The binder covered a surface of an Acinetobacter macro domain-containing protein in which a glycine-rich loop, bearing a tryptophan and an arginine, lay beside a helix that presented tyrosine and isoleucine side chains. The site thus mixed nonpolar groups with charges and backbone available for hydrogen bonding. All structures and binding outcomes described here were computed, and none was measured experimentally.

The target sequence was: MYRYHNEEKVTALPNDQIFVFGSNLAGNHYRGAAKTALENFGAMQGVGRGWSGQSFAIPTKNEHDQAMPLHQIQHYIDDFKIYTRNHAKLTYFVTGVGCGSTGFHLQDIAPLFKGISENVILPSRFKQFLEQ

The starting binder was a nanobody (VHH) with the sequence: QVQLQESGGGLVQAGGSLRLSCTTSGLTGEFLRMSWFRQAPGEEREFVGAIDRLLGYTDYADSVKGRFTISRDNAKNTFYLQMNSLKTEDTAVYYCAASALDPNRPAFGKPYWGQGTQVTVSS

Structure prediction before any mutation:
């Protein structure tokens, strides 16, 4: 059973929750959830993947802001799974990674999160594609 | 308390090499990421590179990729920046930073900074 939230604009989270957002590999955080992470959750310009401040970047676009193939995005989501399993005392609040300006459909992105650990909260929109 | 101290800066000719060190104290196995930044006079601080504790991956700014290498010596709580093929535009004060997240203080997940070491590359 996965945990879900209603995806709304979020500018603050409890002290034990990490804001997980979609990024480009160059770390140009200029719009959408990446801009929110930069402004509110300690993401850093130039850092396009991994943990920074109260945020975690999952790349969905390359250094030129172009969508990456799903198999490459899955590699970064698999890295995220390793992080979540190694930090079980924290909670990871996942946004609609890849489903905003990058343009992937939920049916393509949501299945990549299968097998995520219980300390991860996914957008409720992912439910129909994760639970059969 | 977390403290970081850089060393190894100095004057070097273009094309030469330097190795910077960052010695940490109070930064046990709880840091997430060790980073190097630099700041030239009149410029904003710029990212140079970083190493991730858990996954071991490294990231570098395009301007230094292939010339700079980050490494660590866990036994000495020391991180290094090996700078090869130096150019005059590499002249800057170099800072190390460690990023740590404490669940009791996640709003303060800011990097901890060293005081900086000057690198000057002469033409």
């Amino acid at each position: 059973m996965y945990r879900y939230h209603n995806e709304e604009k979020v500018t603050a989270l409890p002290n034990d929750q990490i804001f997980v957002f979609g990024s480009n590999l160059a770390g140009n955080h200029y719009r959408g959830a990446a801009k929110t992470a930069l402004e509110n959750f300690g993401a850093m310009q130039g850092v396009g993947r991994g943990w920074s401040g109260q945020s975690f970047a999952i790349p969905t676009k390359n250094e030129h802001d172009q969508a990456m193939p799903l198999h490459q995005i899955q590699h970064y989501i698999d890295d995220f799974k390793i992080y979540t399993r190694n930090h079980a005392k924290l909670t990871y609040f996942v946004t609609g990674v890849g489903c905003g300006s990058t343009g992937f459909h939920l049916q393509d992105i949501a299945p990549l999160f299968k097998g995520i650990s219980e300390n991860v909260i996914l957008p409720s929109r992912f439910k129909q594609f994760l639970e059969q | 308390q977390v403290q970081l101290q850089e060393s190894g800066g100095g004057l070097v000719q273009a094309g030469g090499s330097l190795r910077l060190s960052c010695t940490t104290s109070g930064l046990t196995g709880e840091f997430l990421r060790m980073s190097w930044f630099r700041q030239a006079p009149g410029e904003e601080r710029e990212f140079v590179g970083a190493i991730d504790r858990l996954l071991g991956y490294t990231d570098y700014a395009d301007s230094v990729k292939g010339r700079f290498t980050i490494s660590r010596d866990n036994a000495k709580n020391t991180f290094y920046l090996q700078m090869n093929s130096l150019k005059t535009e590499d002249t800057a004060v170099y800072y190390c930073a460690a990023s740590a997240l404490d669940p009791n203080r996640p709003a303060f997940g800011k990097p901890y900074w060293g005081q900086g070491t000057q690198v000057t590359v002469s033409s």

Residues were numbered sequentially along each chain, without an antibody numbering scheme. All three complementarity-determining regions (CDRs) of the starting design reached the target. Leu32 of CDR1 and Leu101 of CDR3 lay against target Trp51. In CDR2, Asp52, Leu54 and Leu55 met the target helix around Tyr83, while Tyr57 and Asp59 engaged target Arg49. Framework residues Phe37 and Phe47 covered target Met44 and Val47, respectively. Each variant was made from the best design so far and compared with it, and all mutations were in the binder.

The CDR2 mutation p.Asp52Gly made predicted binding much weaker. Asp52 had rested against target Tyr83 and hydrogen bonded to it, whereas the variant could not be placed on the target with confidence. Glycine lacks the carboxylate and also loosens the backbone, and either change may have been responsible. The starting design was retained.

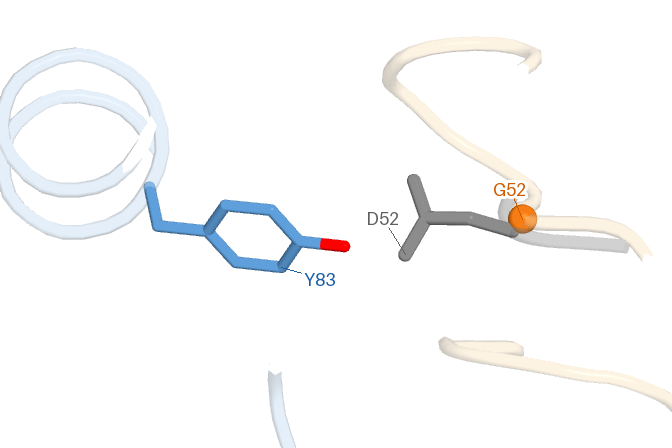
The p.Asp52Gly site beside target Tyr83, with the old side chain in gray, the new residue in orange and target residues in blue. In every panel, a dashed line is a polar contact in that particular model; the description keeps to bonds found in a majority of the models.

With p.Phe108Trp in CDR3, predicted binding was stronger. Phe108 had made no consistent contact, but the tryptophan reached target Asn15 and Leu90, and binder Leu32 gained contact with target His87. The larger indole ring probably spanned a gap that the phenyl ring had left open. This variant became the best design so far.

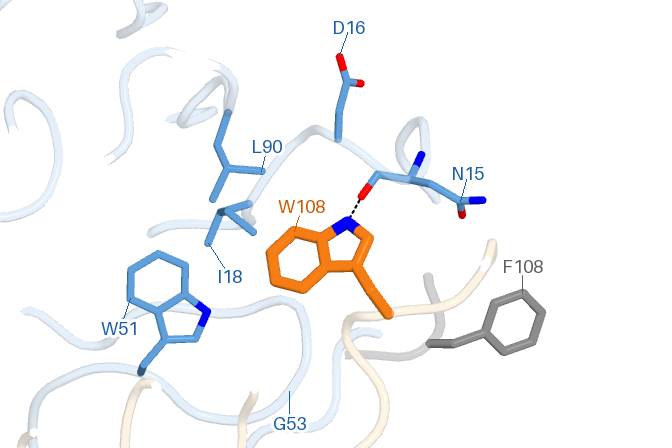
The p.Phe108Trp site with target Asn15, Asp16, Ile18, Trp51, Gly53 and Leu90.

The paired CDR3 mutations p.Ala100Val/p.Ala107Gly gave stronger predicted binding and were carried forward. Val100 grazed target Trp51, where alanine had made no stable contact, and position 107 gave up a marginal contact with target Asn15. Nearby, binder Leu101 settled against target Trp51, and binder Gly109 formed a main-chain hydrogen bond with target Gly53, although binder Tyr57 lost its interactions with target Asp79. CDR3 may have seated itself more closely, but the effect could not be assigned to either mutation alone.

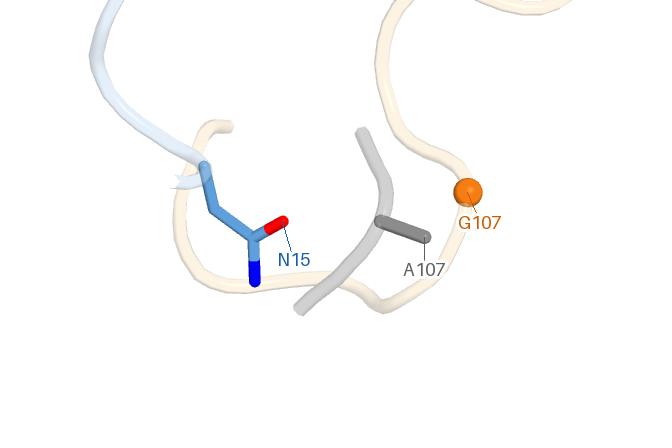
The p.Ala107Gly site beside target Asn15.

Predicted binding was much weaker after p.Leu32Val in CDR1. Valine still contacted target Trp51, as leucine had, but the backbone hydrogen bond between binder Gly109 and target Gly53 disappeared. A shorter side chain that branches at its β-carbon may have met the indole differently enough to disturb CDR3.

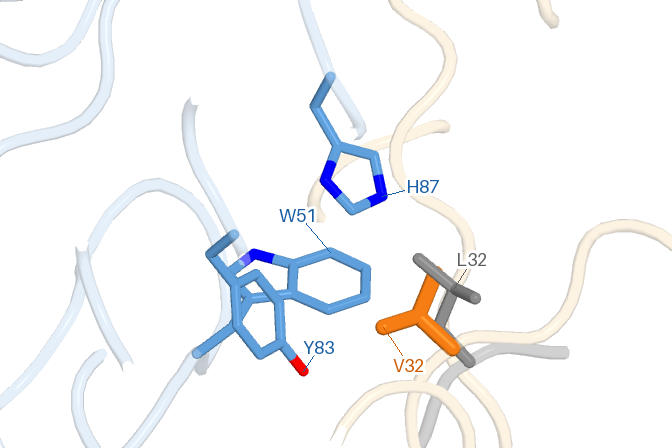
The p.Leu32Val site with target Trp51, Tyr83 and His87.

In CDR2, p.Asp59Phe led to far weaker predicted binding. Asp59 had lain against target Arg49 and formed a salt bridge with it, and no reliable arrangement of the complex emerged with phenylalanine. A bulky, neutral ring cannot balance the charge of an arginine, which offered a plausible explanation.

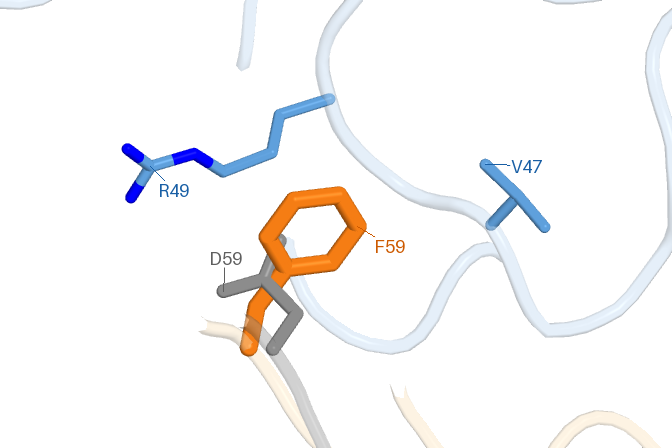
The p.Asp59Phe site with target Val47 and Arg49.

The variant p.Leu54Arg, also in CDR2, was predicted to bind much more weakly. Leu54 had nestled against Ile82, Tyr83 and Asn86 of the target helix, and with arginine in its place the position of the binder became uncertain. This partly nonpolar patch seemed poorly suited to a long, charged side chain that is costly to remove from water.

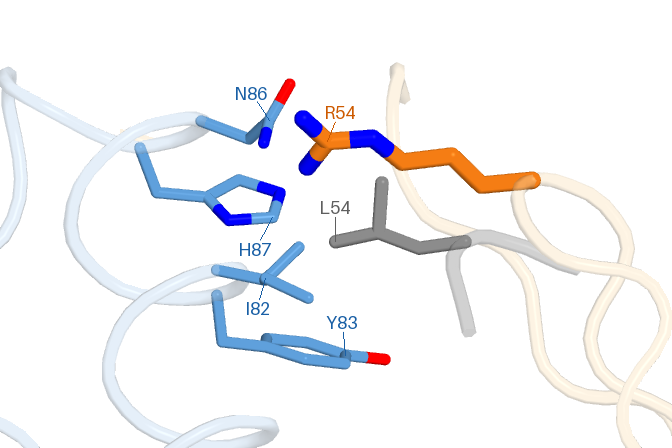
The p.Leu54Arg site with target Ile82, Tyr83, Asn86 and His87.

Introducing p.Trp108Tyr into CDR3 weakened predicted binding. In the best design so far, Trp108 hydrogen bonded to the backbone of target Asn15 and lay against target Asn15, Ile18 and Gln54. Tyrosine bonded to the backbones of target Asn15 and Asp16 and contacted those residues and Leu90, but no longer Ile18 or Gln54. Its polar interactions apparently did not compensate for the broader surface of the indole, and tryptophan was kept.

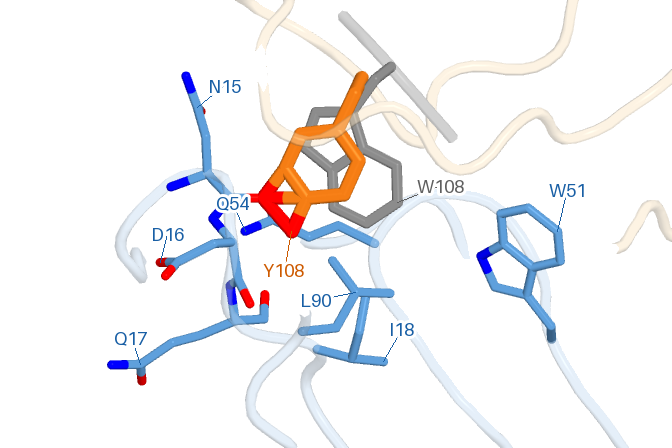
The p.Trp108Tyr site among target residues including Asn15, Asp16, Ile18, Gln54 and Leu90.

For p.Asp59Val/p.Leu101Gln, spanning CDR2 and CDR3, predicted binding was much weaker. Val59 offered nothing in place of the salt bridge to target Arg49. Gln101 kept the leucine's contacts with target His87 and Leu90 and added a hydrogen bond to the histidine, but lost target Trp51. Binder Trp108 gained contact with that tryptophan, while binder Gly109 lost its bond to target Gly53. The missing charge and the reduced nonpolar surface could each have contributed.

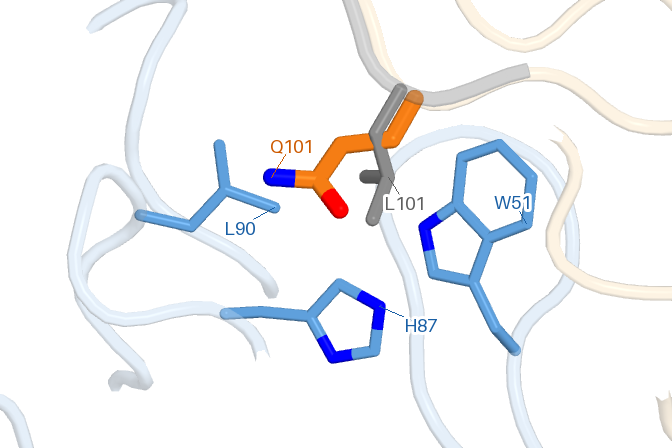
The p.Leu101Gln site with target Trp51, His87 and Leu90.

The mutation p.Leu54Phe in CDR2 greatly weakened predicted binding. Phenylalanine touched the same target residues as leucine, namely Ile82, Tyr83 and Asn86. However, binder Leu55 lost contact with target Ile82, and binder Arg33 and Ser99 no longer lay against target Trp51. The larger, rigid ring may have propped the binder away from the surface, suggesting that hydrophobicity alone was insufficient here.

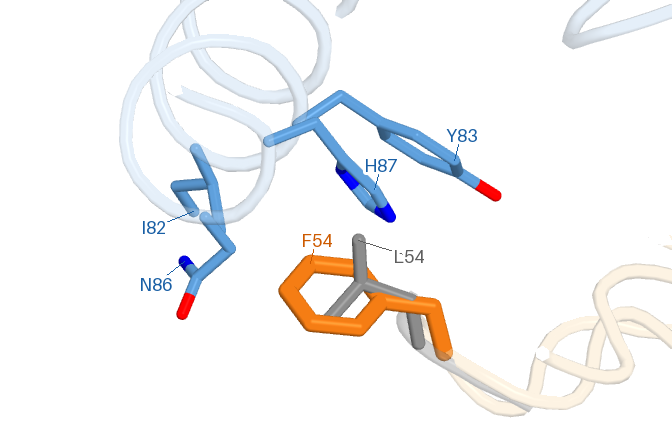
The p.Leu54Phe site with target Ile82, Tyr83, Asn86 and His87.

When p.Leu54Ala/p.Pro103Ala was introduced, predicted binding became far weaker. Leu54 had contacted the target helix and Pro103, in CDR3, had rested on target Leu90, but the variant yielded no dependable model of the complex. Alanine would cover less surface at both sites and restrain CDR3 less than proline, although the two mutations could not be judged separately.

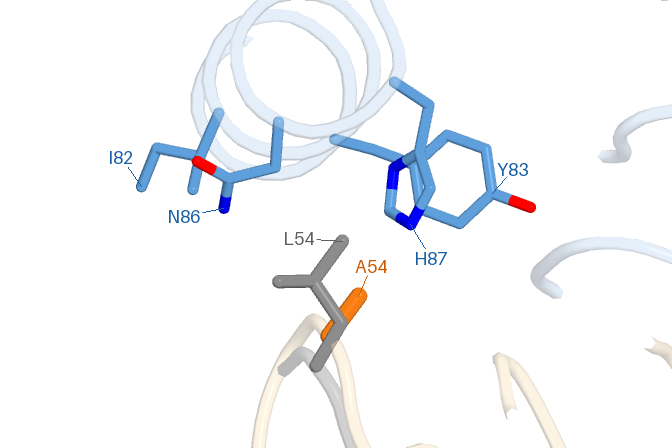
The p.Leu54Ala site with target Ile82, Tyr83, Asn86 and His87.

The CDR3 variant p.Val100Ala/p.Trp108Phe, which restored two starting residues, showed much weaker predicted binding. Ala100 lost the light contact with target Trp51. Phe108 still touched target Asn15, but lacked the hydrogen bond to its backbone and the contacts with target Ile18 and Gln54. Binder Arg33 also ceased to lie against target Trp51. The result agreed with the earlier preference for tryptophan, whose ring NH has no counterpart in phenylalanine, though position 100 may have shared in the loss.

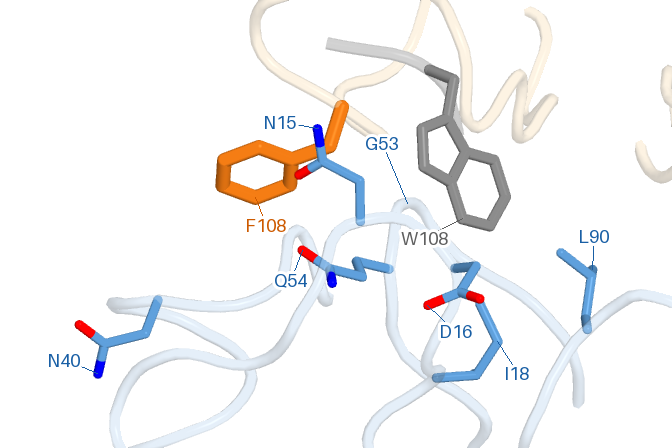
The p.Trp108Phe site among target residues including Asn15, Ile18, Gly53 and Gln54.

With p.Leu32Ile in CDR1, binding was predicted to be much weaker. Isoleucine only brushed target Trp51, against which leucine had packed, and the binder shifted on the target. Binder Glu30 gained a salt bridge to target Lys89, but binder Leu54 left target Ile82, Tyr83 and Asn86. Because isoleucine matches leucine in size and shares β-branching with valine, both replacements at this position pointed to a requirement for shape.

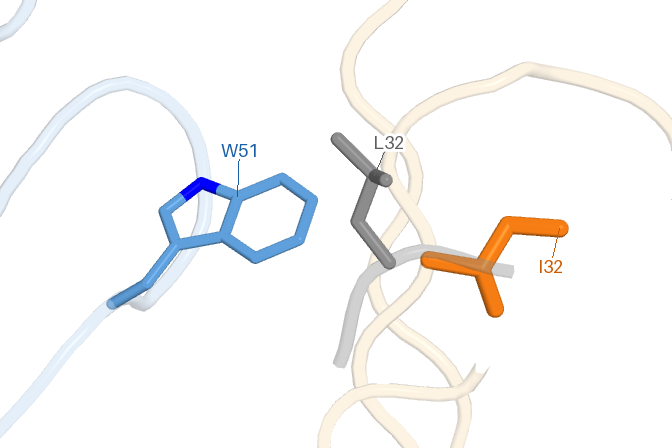
The p.Leu32Ile site beside target Trp51.

The CDR2 mutation p.Asp59Ser produced far weaker predicted binding. Serine made only a glancing contact with target Gly46, and the salt bridge to target Arg49 was gone. Binder Tyr57 gained interactions with target Asp79, as did binder Trp108 with target Trp51, while binder Leu55 lost target Ile82 and binder Gly109 lost its bond to target Gly53. Since a small polar residue had fared poorly, like the nonpolar ones before it, the negative charge was the likeliest requirement.

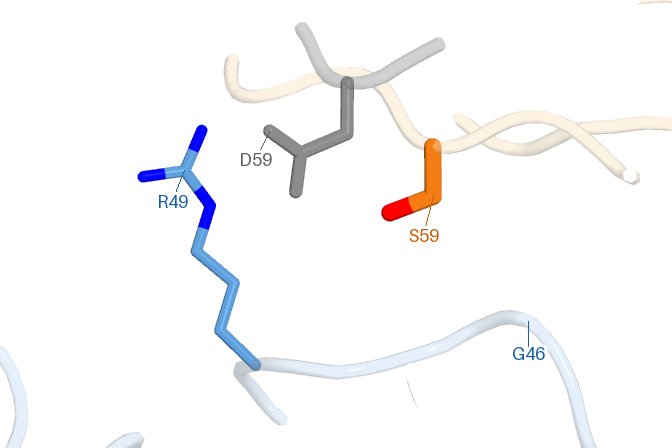
The p.Asp59Ser site with target Gly46 and Arg49.

Predicted binding was weaker with p.Tyr57Asn in CDR2. Both side chains lay against target Arg49, so the contacts did not explain the difference. An aromatic ring can offer arginine a broader face than a small amide can, but this remained conjecture.

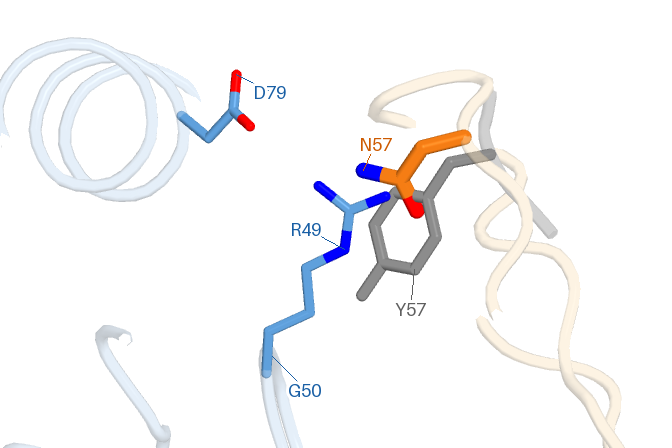
The p.Tyr57Asn site with target Arg49, Gly50 and Asp79.

In CDR1, p.Arg33Gly left predicted binding much weaker. Arg33 had lain along target Trp51 and hydrogen bonded to its backbone, whereas glycine made no lasting contact. Arginine probably suited this loop because it combines a long aliphatic stem with hydrogen bond donors at its tip.

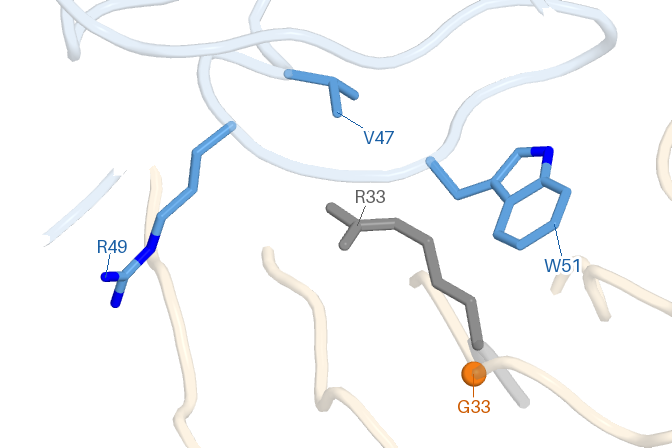
The p.Arg33Gly site with target Val47, Arg49 and Trp51.

After p.Val100Ile in CDR3, predicted binding was essentially unchanged. Isoleucine, like valine, only skimmed target Trp51. Binder Leu101 gained contact with target Tyr83, while binder Trp108 lost its hydrogen bond to the backbone of target Asn15. The position appeared to have room for an extra carbon without benefiting from it, and valine was retained.

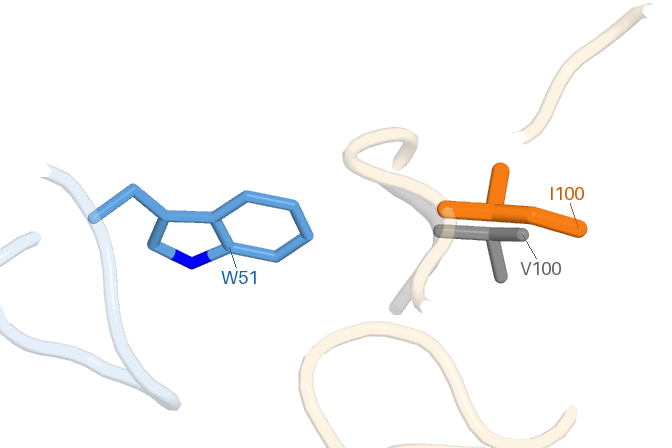
The p.Val100Ile site beside target Trp51.

The CDR3 variant p.Gly109Ala was predicted to bind more strongly and became the best design so far. Alanine preserved the main-chain hydrogen bond with target Gly53 and added packing against target Trp51 and Ser52. Binder Glu30 gained a hydrogen bond and packing with target His87, and binder Arg33 bonded to target Ser52. Some packing was lost, between binder Arg33 and Ser99 and target Trp51, and between binder Asp59 and target Arg49. The methyl group probably filled a small space against the target loop and may also have steadied the binder's backbone.

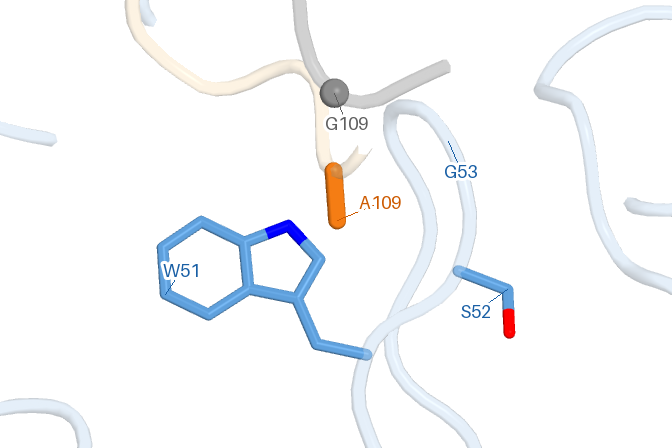
The p.Gly109Ala site with target Trp51, Ser52 and Gly53.

The mutation p.Thr58Ser in CDR2 left predicted binding about the same and was not adopted. The faint contact of threonine with target Arg49 disappeared. Binder Tyr57 gained hydrogen bonds to target His75 and Asp79, but binder Arg33 lost its bonds to target Trp51 and Ser52 and approached the like charge of target Arg49. Binder Phe37 also parted from target Met44. These gains and losses may have roughly cancelled.

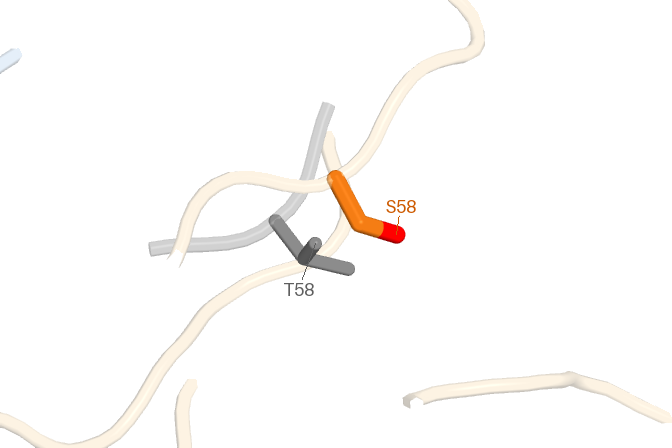
The p.Thr58Ser site, with no target residue near enough to be drawn.

The best design overall carried p.Ala100Val/p.Ala107Gly/p.Phe108Trp/p.Gly109Ala, all in CDR3. Its predicted binding was much stronger than that of the starting design, and its interface was modelled with confidence.

Its sequence was: QVQLQESGGGLVQAGGSLRLSCTTSGLTGEFLRMSWFRQAPGEEREFVGAIDRLLGYTDYADSVKGRFTISRDNAKNTFYLQMNSLKTEDTAVYYCAASVLDPNRPGWAKPYWGQGTQVTVSS

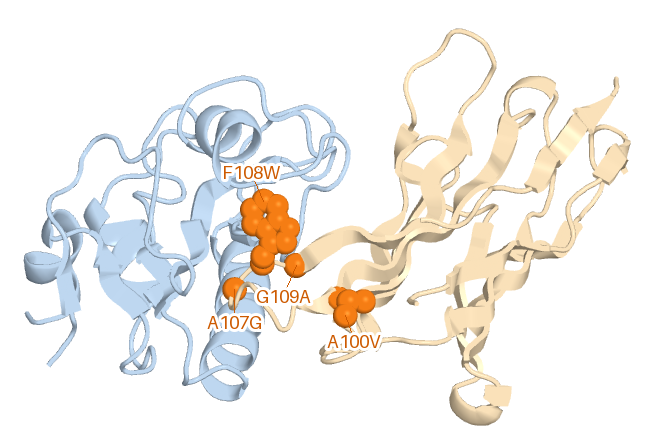
The whole final complex, with the target in pale blue, the binder in pale orange and side chains that differ from the start as orange spheres.

Taken together, the predictions favored a binder that enclosed target Trp51 and bonded to the backbone of its loop. In the final model, binder Leu32, Leu101 and Ala109 lay against this tryptophan, while binder Arg33, Gly107 and Ala109 supplied hydrogen bonds to the loop. Alanine was preferred to glycine at binder position 109, and valine and isoleucine served about equally at position 100. Position 108 favored tryptophan over smaller aromatic residues, although its partners varied between models and were ultimately target Phe41, Gly53 and Gln54. Binder framework residues Phe37, Phe47 and Trp113 covered the region of target Met44 and Val47, but their importance was not tested.

On the target helix, the predictions favored Asp52 of the binder as a hydrogen bonding partner for target Tyr83, together with leucine at binder position 54. Opposite target Arg49, they favored a negative charge at binder position 59 and tyrosine over asparagine at position 57. They disfavored glycine at binder positions 33 and 52, neutral residues at 59, β-branched residues at 32, and a charged or bulkier side chain at 54. At those two leucine positions, the preferred side chain had to match the target in shape as well as in hydrophobicity.